# Designing a minibinder against a bacterial DUF302 domain-containing protein

Target sequence: MTGGSSTMAPHSDRGIIDERSRHSVEQTVQSLTALLHAKGVTLFALVDHSGEAAKIGMTMPPTKLLIFGNPKAGTPLMLAAPSVAIDLPLKILVWEDARGRTWLSYNSPAYLQERHGVPQALLPNIAVVETLARAAGE

Starting binder, 82 residues: MKYKLTKKEIFELKVLYRLGKVEFKKGFSDEELQKEAKEAIRSFAKDNKLSKDAKKVVKKLLALVEKKDFKKVKELFKKILK

A model of the two together, with the target as the first chain:
Amino acid sequence: MTGGSSTMAPHSDRGIIDERSRHSVEQTVQSLTALLHAKGVTLFALVDHSGEAAKIGMTMPPTKLLIFGNPKAGTPLMLAAPSVAIDLPLKILVWEDARGRTWLSYNSPAYLQERHGVPQALLPNIAVVETLARAAGE
Amino acid sequence: MKYKLTKKEIFELKVLYRLGKVEFKKGFSDEELQKEAKEAIRSFAKDNKLSKDAKKVVKKLLALVEKKDFKKVKELFKKILK
């Protein structure tokens, strides 16, 4: 038997990529919003989970979900692999952990590709989520 | 001399620089970098409230990007953001 503990990608079997941000949740969200604007990508919604908790008197660390896209990128995806629409528009979660560290989390492009059968030629249409997350956290 | 940019302009130019660094690390070709940089810089320039110096920066960046002189693009960003 060949085996041994292997180094595991943190969330490879869960389809989520977690990226560290060098900035606060607020600063990271500001950067991500500016990046979306620079790429001509529409911010469809910002879901402020921690703000919604505060409205009902509950406390949680800052947690915000940005939902974004454009039909130029999304329409070809949905035509080629209709079920991908359940996971579109693309989204990035910006959140603070218990130690005060800020993260960006998103569905990996590989996970979306495998889940929905996204053609290889259209991978760039979803891979942009990784570029945006990394730039926002730099 | 030095550019006198607003806080907002400096922040947005930092964002453009970070985007370009990530695209470069991902192995974008010179043609891809040029296309993406033009798009991002033009989107920044659409703000009709750009300061006089921000307009000068945009002109210089676009001229360098048109030549695909990404070394000088990086140098100009470093000057502006340092």

The site is mostly helical. One stretch of the target runs from Q30 to G40, and another from A127 to E138 at the end of the chain. The binder's first helix lies against both, from F11 to K26, while its second helix brings E36 and S43 to the target's H37, A38 and K39.

All structures and outcomes here come from computation, and none has been measured in the laboratory. Each round makes one or more substitutions in the binder and is compared with the current lead, the best design up to that point.

## The ends of the target's helices

Round 1 tries R18K on the binder's first helix. What happens to predicted affinity?

It stays about the same. Arginine hydrogen-bonds to the target's S31 and to the backbone of A135, A136 and E138. Lysine keeps only the backbone bond and packing at E138, which suggests that arginine's wider network is dispensable. The starting design remains the current lead.

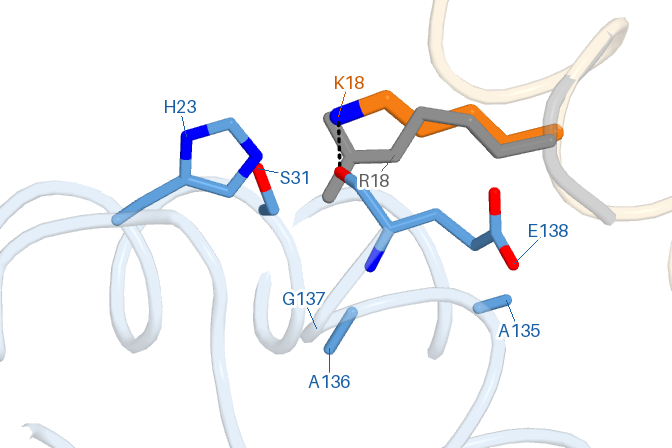
R18K near the target's S31, A135, A136 and E138, with the old side chain in gray, the new one in orange and target residues in blue. Here and below, any dashes link polar atoms that lie close in one sampled model; some don't hold up in repeat predictions, and the text doesn't count them.

Round 2 makes S43R on the second helix. How does it compare?

This design is expected to be a much stronger binder. Serine touches the target's A38 and hydrogen-bonds to the backbone of H37. Arginine lies along H37, A38 and G40 and bonds to the backbone of A38. Helix ends expose backbone carbonyls, and a long, positive hydrogen-bond donor probably suits this one by covering it while bonding to it. S43R is carried forward.

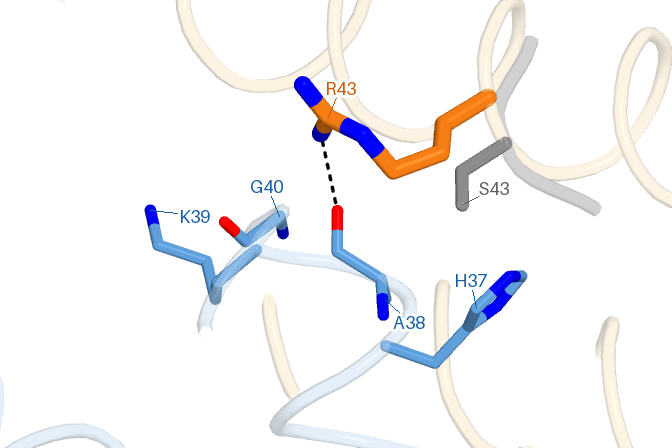
S43R beside the target's H37, A38, K39 and G40.

What does R18K do in round 3, with R43 now in the binder?

Predicted affinity is essentially unchanged. Lysine again gives up the hydrogen bonds to the target's S31, A135 and A136 and retains the one to the E138 backbone. The current lead keeps R18.

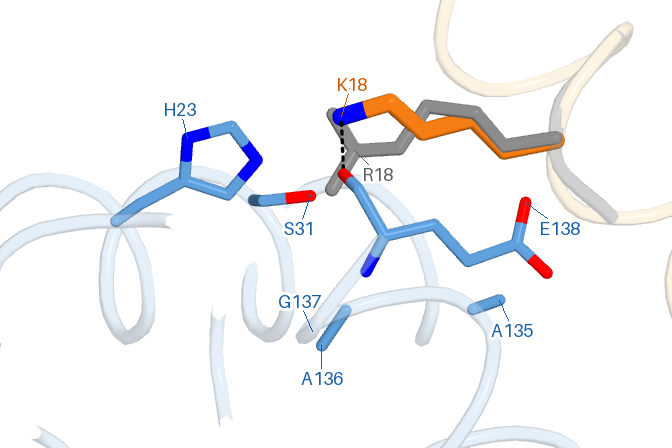
R18K with the target's S31 and A135 to E138.

## Around the target's K39

Round 4 shortens an acidic side chain on the first helix with E23D. What follows?

Predicted affinity decreases sharply. Glutamate forms a salt bridge with the target's K39, but the aspartate variant cannot be placed reliably on the target, so its contacts are unknown. The charge is the same, making lost reach a plausible cause. E23 stays.

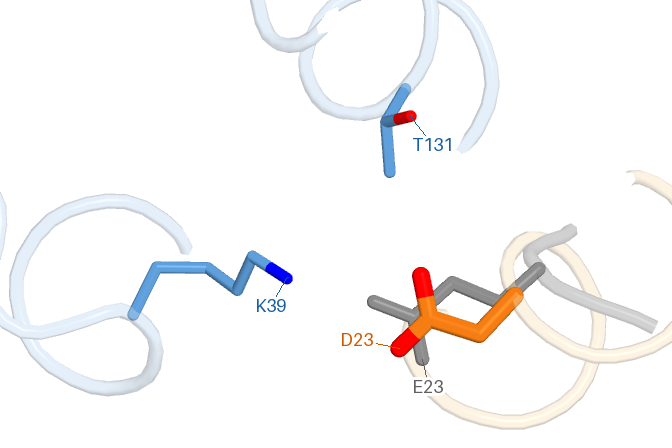
E23D near the target's K39 and T131.

How does the binder fare with R43F in round 5?

It is expected to be a much weaker binder. Phenylalanine rests against the target's A38, K39 and G40, but loses arginine's contact with H37 and its hydrogen bond to the A38 backbone. Bulk without a hydrogen-bond donor appears insufficient here, and R43 is retained.

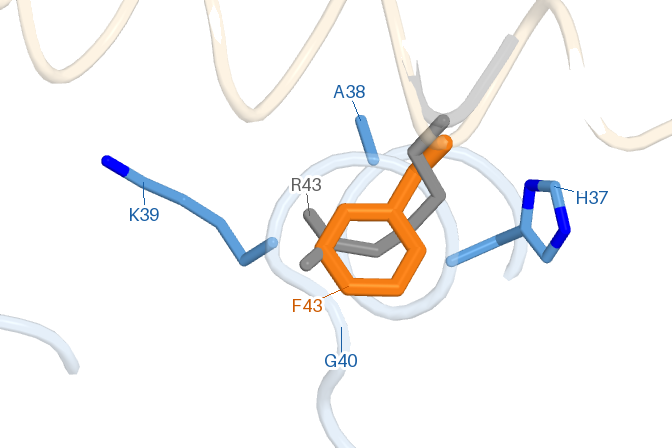
R43F against the target's H37 to G40.

## Across the two target stretches

Round 6 combines R18K+E31D. Does the prediction move?

Predicted affinity holds about level. Lysine trades arginine's hydrogen-bond network for contact with the target's E138 alone. Position 31, on the binder's second helix, makes no lasting contact with the target as either acid. Neither substitution is adopted.

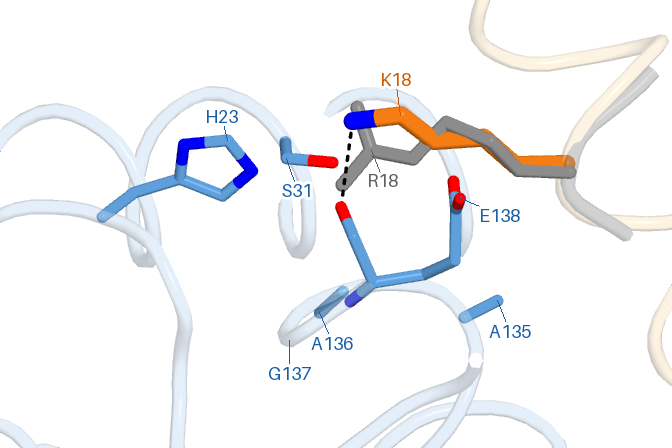
R18K, one of this round's substitutions, near the target's S31, A135, A136 and E138.

Round 7 enlarges a hydrophobic residue on the first helix with L19F. What is the effect?

The variant is expected to be a far weaker binder. Leucine sits against the target's L35 and K39, and phenylalanine keeps both while also reaching T131, L132 and A135. Touching more residues need not mean fitting better: the rigid ring may crowd the space between the target's helices. L19 stays.

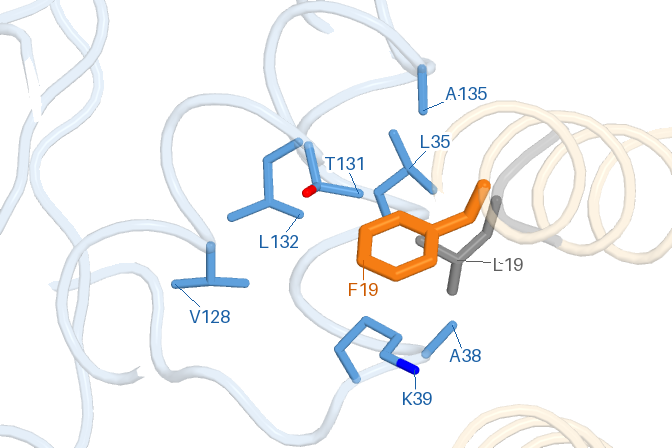
L19F among the target's L35, K39, T131, L132 and A135.

What comes of R18A+R43E in round 8?

Predicted affinity decreases greatly, and no dependable bound arrangement emerges. Both binder arginines had been donating hydrogen bonds to the target's backbone, which neither an alanine nor a glutamate side chain can do. Because they change together, the loss cannot be assigned to either one. Both arginines are kept.

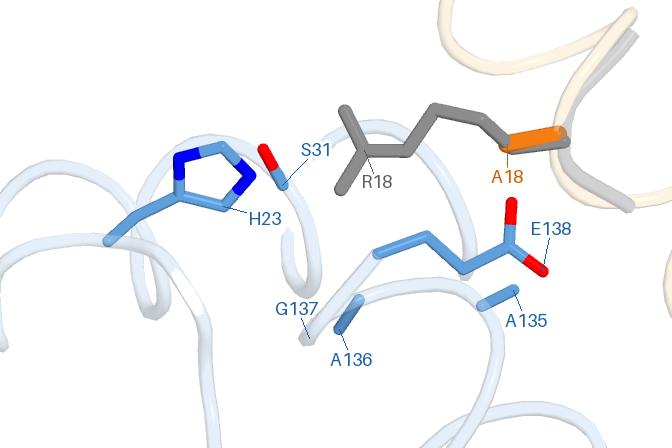
R18A, one of this round's substitutions, near the target's S31 and A135 to E138.

Round 9 tests R43A by itself. Where does that leave the design?

It is expected to be a much weaker binder. Alanine only grazes the target's H37 and A38, without arginine's backbone bond, and the binder's D47 also loses its hydrogen bond to H37. Together with serine and phenylalanine, this suggests that position 43 needs both length and a hydrogen-bond donor. The current lead stands.

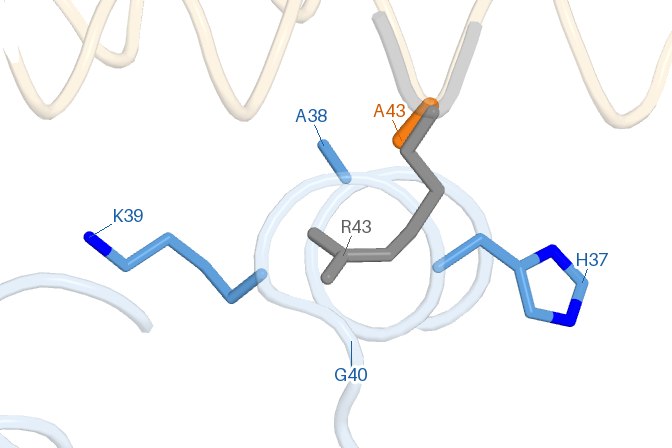
R43A beside the target's H37, A38, K39 and G40.

Round 10 shortens an acid on the second helix with E36D. How does predicted affinity respond?

It changes little. Aspartate preserves glutamate's salt bridge with the target's K39, while elsewhere the binder's K26 comes close to the like-charged target R134. Position 36 apparently reaches K39 with either acid, unlike position 23. E36 remains.

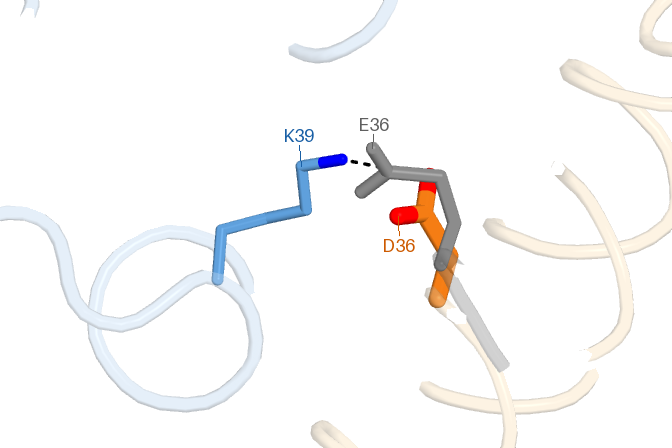
E36D next to the target's K39.

## Along the binder's first helix

What is the result of R18K+K26L in round 11?

Predicted affinity decreases. K18 keeps its hold only on the target's E138. Leucine at 26 replaces a salt bridge to the target's E130 and a hydrogen bond to T131 with packing against T131 and R134. Since R18K alone is neutral in this lead, K26L or the pairing is the likelier cause, though that need not hold in other backgrounds. The pair is set aside.

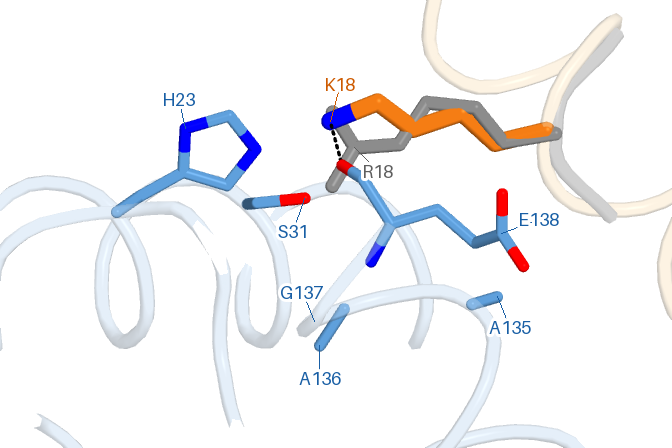
R18K, one of this round's substitutions, with the target's S31, A135, A136 and E138.

Round 12 pairs F11Y+K26V. How does this design compare?

It is expected to be a far weaker binder, and its position on the target is uncertain. In the current lead, F11 lies against the target's Q30 and A34, and K26 bonds to E130 and T131. Tyrosine adds a hydroxyl to a packed ring, while valine removes a charge and favors helices less. Either could matter, and neither is kept.

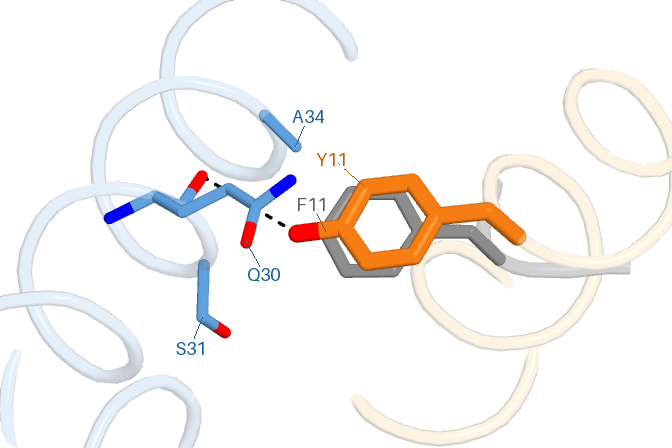
F11Y, one of this round's substitutions, beside the target's Q30, S31 and A34.

Round 13 introduces an aromatic ring with R18Y. What does the prediction show?

Predicted affinity decreases steeply, with no trustworthy model of the complex. Arginine had bonded to the target's S31 and the backbone at its chain end. Given that lysine is tolerated, this spot probably suits a flexible, positive side chain better than a stiff, neutral ring. R18 stays.

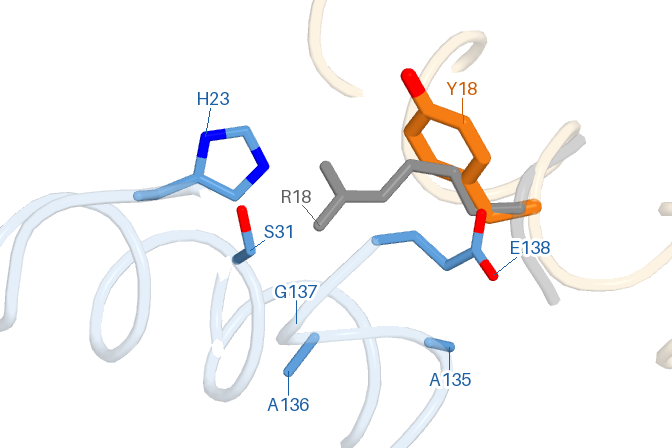
R18Y, laid onto the earlier design's pose, near the target's S31 and A135 to E138.

What does V15I do in round 14?

The design is expected to be a stronger binder. Valine contacts the target's A34 and L35, and isoleucine keeps these while extending to S31. Its extra carbon probably fills a little spare room against the helix without changing the branched, hydrophobic character. V15I joins S43R in the current lead.

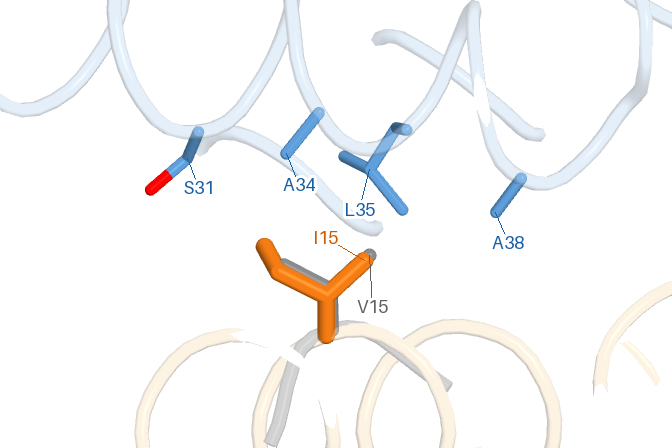
V15I against the target's S31, A34, L35 and A38.

## Contacts from both binder helices

Round 15 makes K26E+D47E. Which way does predicted affinity go?

It stays roughly where it was. Reversing the charge at 26 swaps a salt bridge with the target's E130 for one with R134, and the hydrogen bond to T131 survives. E47 still hydrogen-bonds to the target's H37, though both it and the binder's R43 stop packing against that residue. With a partner of each sign nearby, position 26 may accept either charge. The current lead is unchanged.

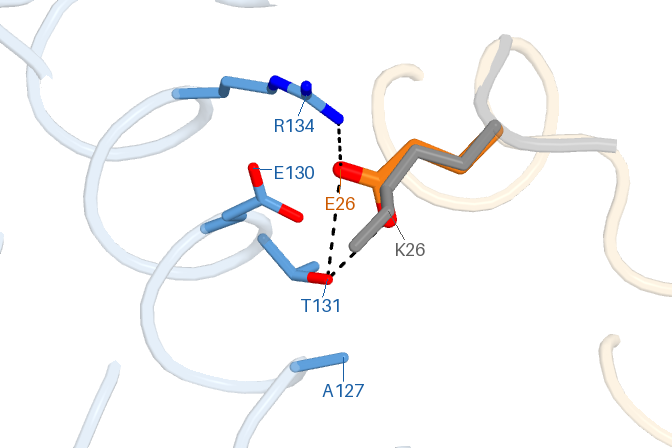
K26E, one of this round's substitutions, near the target's A127, E130, T131 and R134.

Round 16 changes both helices with V22T+F44V. What is the outcome?

Predicted affinity increases. Threonine at 22 keeps valine's contacts with the target's T131 and A135 but loses R134 and E138. Valine at 44 settles against the target's A38, whereas phenylalanine had no consistent contact. The smaller residue may let the second helix sit more snugly, but neither substitution is tested alone, so the gain belongs to the pair. Both are carried forward.

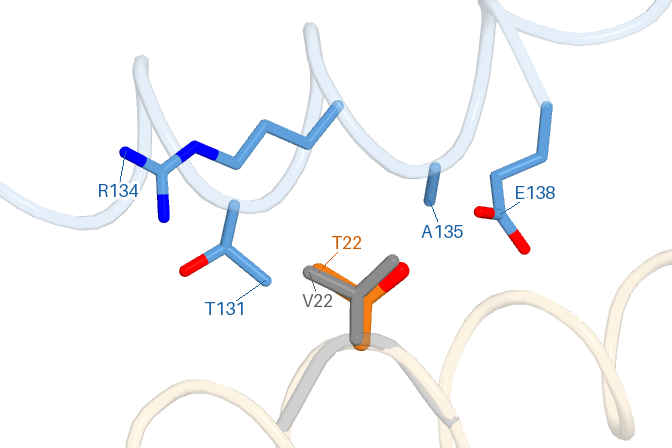
V22T, one of this round's substitutions, beside the target's T131, R134, A135 and E138.

How does E36R+E39N fare in round 17?

This variant is expected to be a weaker binder. At 36, a salt bridge with the target's K39 gives way to two positive charges close together. The binder's residue 39 only brushes the target's A38, before and after. Repulsion is the likely explanation, although the substitutions are not separated. Both are dropped.

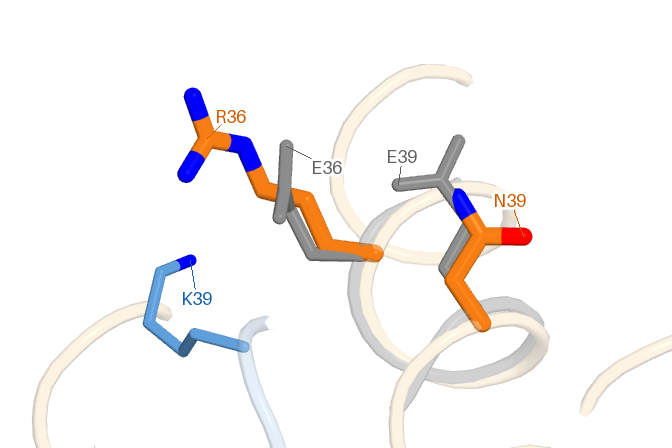
E36R+E39N, shown with the target's K39.

Round 18 removes a methyl group from the second helix with A40G. What happens?

Predicted affinity decreases. Alanine nestles against the target's A38, which glycine hardly reaches. Glycine also makes helices less stable, so lost packing and added flexibility may both contribute. A40 stays.

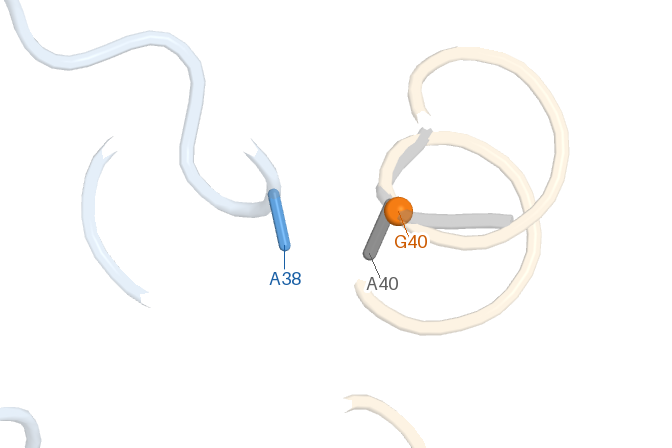
A40G facing the target's A38.

Round 19 applies R18K+K26L to the current lead. How does it compare here?

Predicted affinity is about the same. K18 again holds only the target's E138. L26 gives up polar bonds to the target's A127, E130 and T131 and lies against T131 and R134. Elsewhere, the binder's T22 gains contact with R134, and its K21 loses a salt bridge to E138. These contacts do not clearly explain why a pair that is costly in round 11 is neutral here. It is not adopted.

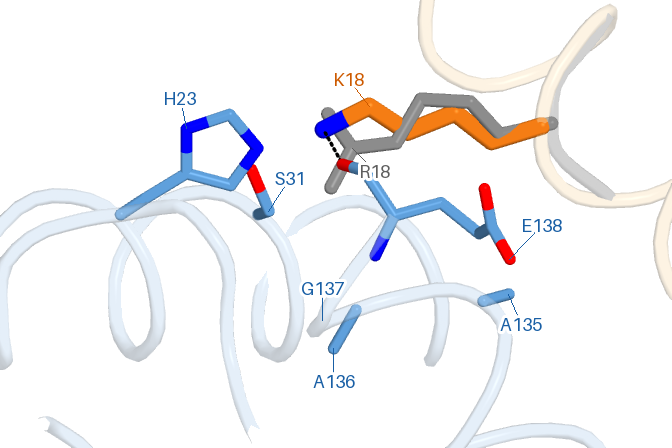
R18K, one of this round's substitutions, near the target's S31, A135, A136 and E138.

## What the target wants from a binder

The best design comes from round 16. It carries V15I+V22T+S43R+F44V and is expected to be a much stronger binder than the starting design, with a confidently modelled interface.

Its sequence: MKYKLTKKEIFELKILYRLGKTEFKKGFSDEELQKEAKEAIRRVAKDNKLSKDAKKVVKKLLALVEKKDFKKVKELFKKILK

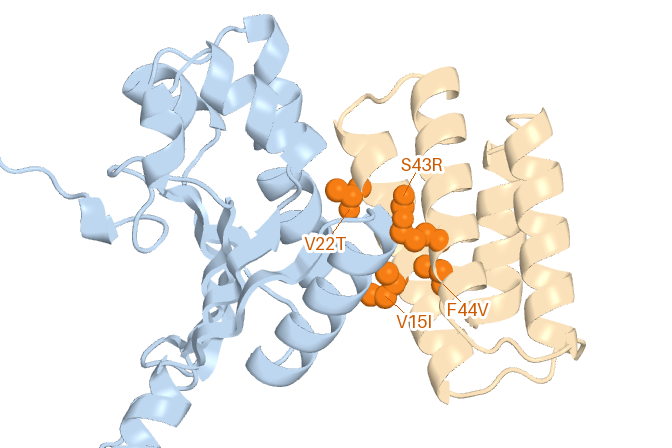
The whole final complex, with the target in pale blue, the binder in pale orange and the side chains that differ from the start as orange spheres.

The predictions favor a hydrophobic strip on the binder's first helix, formed by F11, I15 and L19, against the target's Q30, S31, A34, L35 and K39. Fit matters, with isoleucine preferred to valine at 15 and leucine to phenylalanine at 19.

On the second helix, they favor arginine at 43, the source of the largest predicted gain, covering the target's H37 to G40 and bonding to its backbone. The binder's A40 and V44 flank the target's A38, and its D47 bonds to H37. V44 is supported only together with T22.

Around the target's K39, they favor acids: glutamate at binder position 23, and either glutamate or aspartate at 36. Near the target's chain end, position 18 takes arginine or lysine, while the binder's K21 and K25 pair with the target's E138. Position 26 is less demanding, although lysine there bonds well to the target's E130 and T131.

The predictions argue against the aromatic rings tried at binder positions 18, 19 and 43, small residues at 43, a shortened acid at 23, glycine at 40 and, probably, a positive charge at 36 facing the target's K39.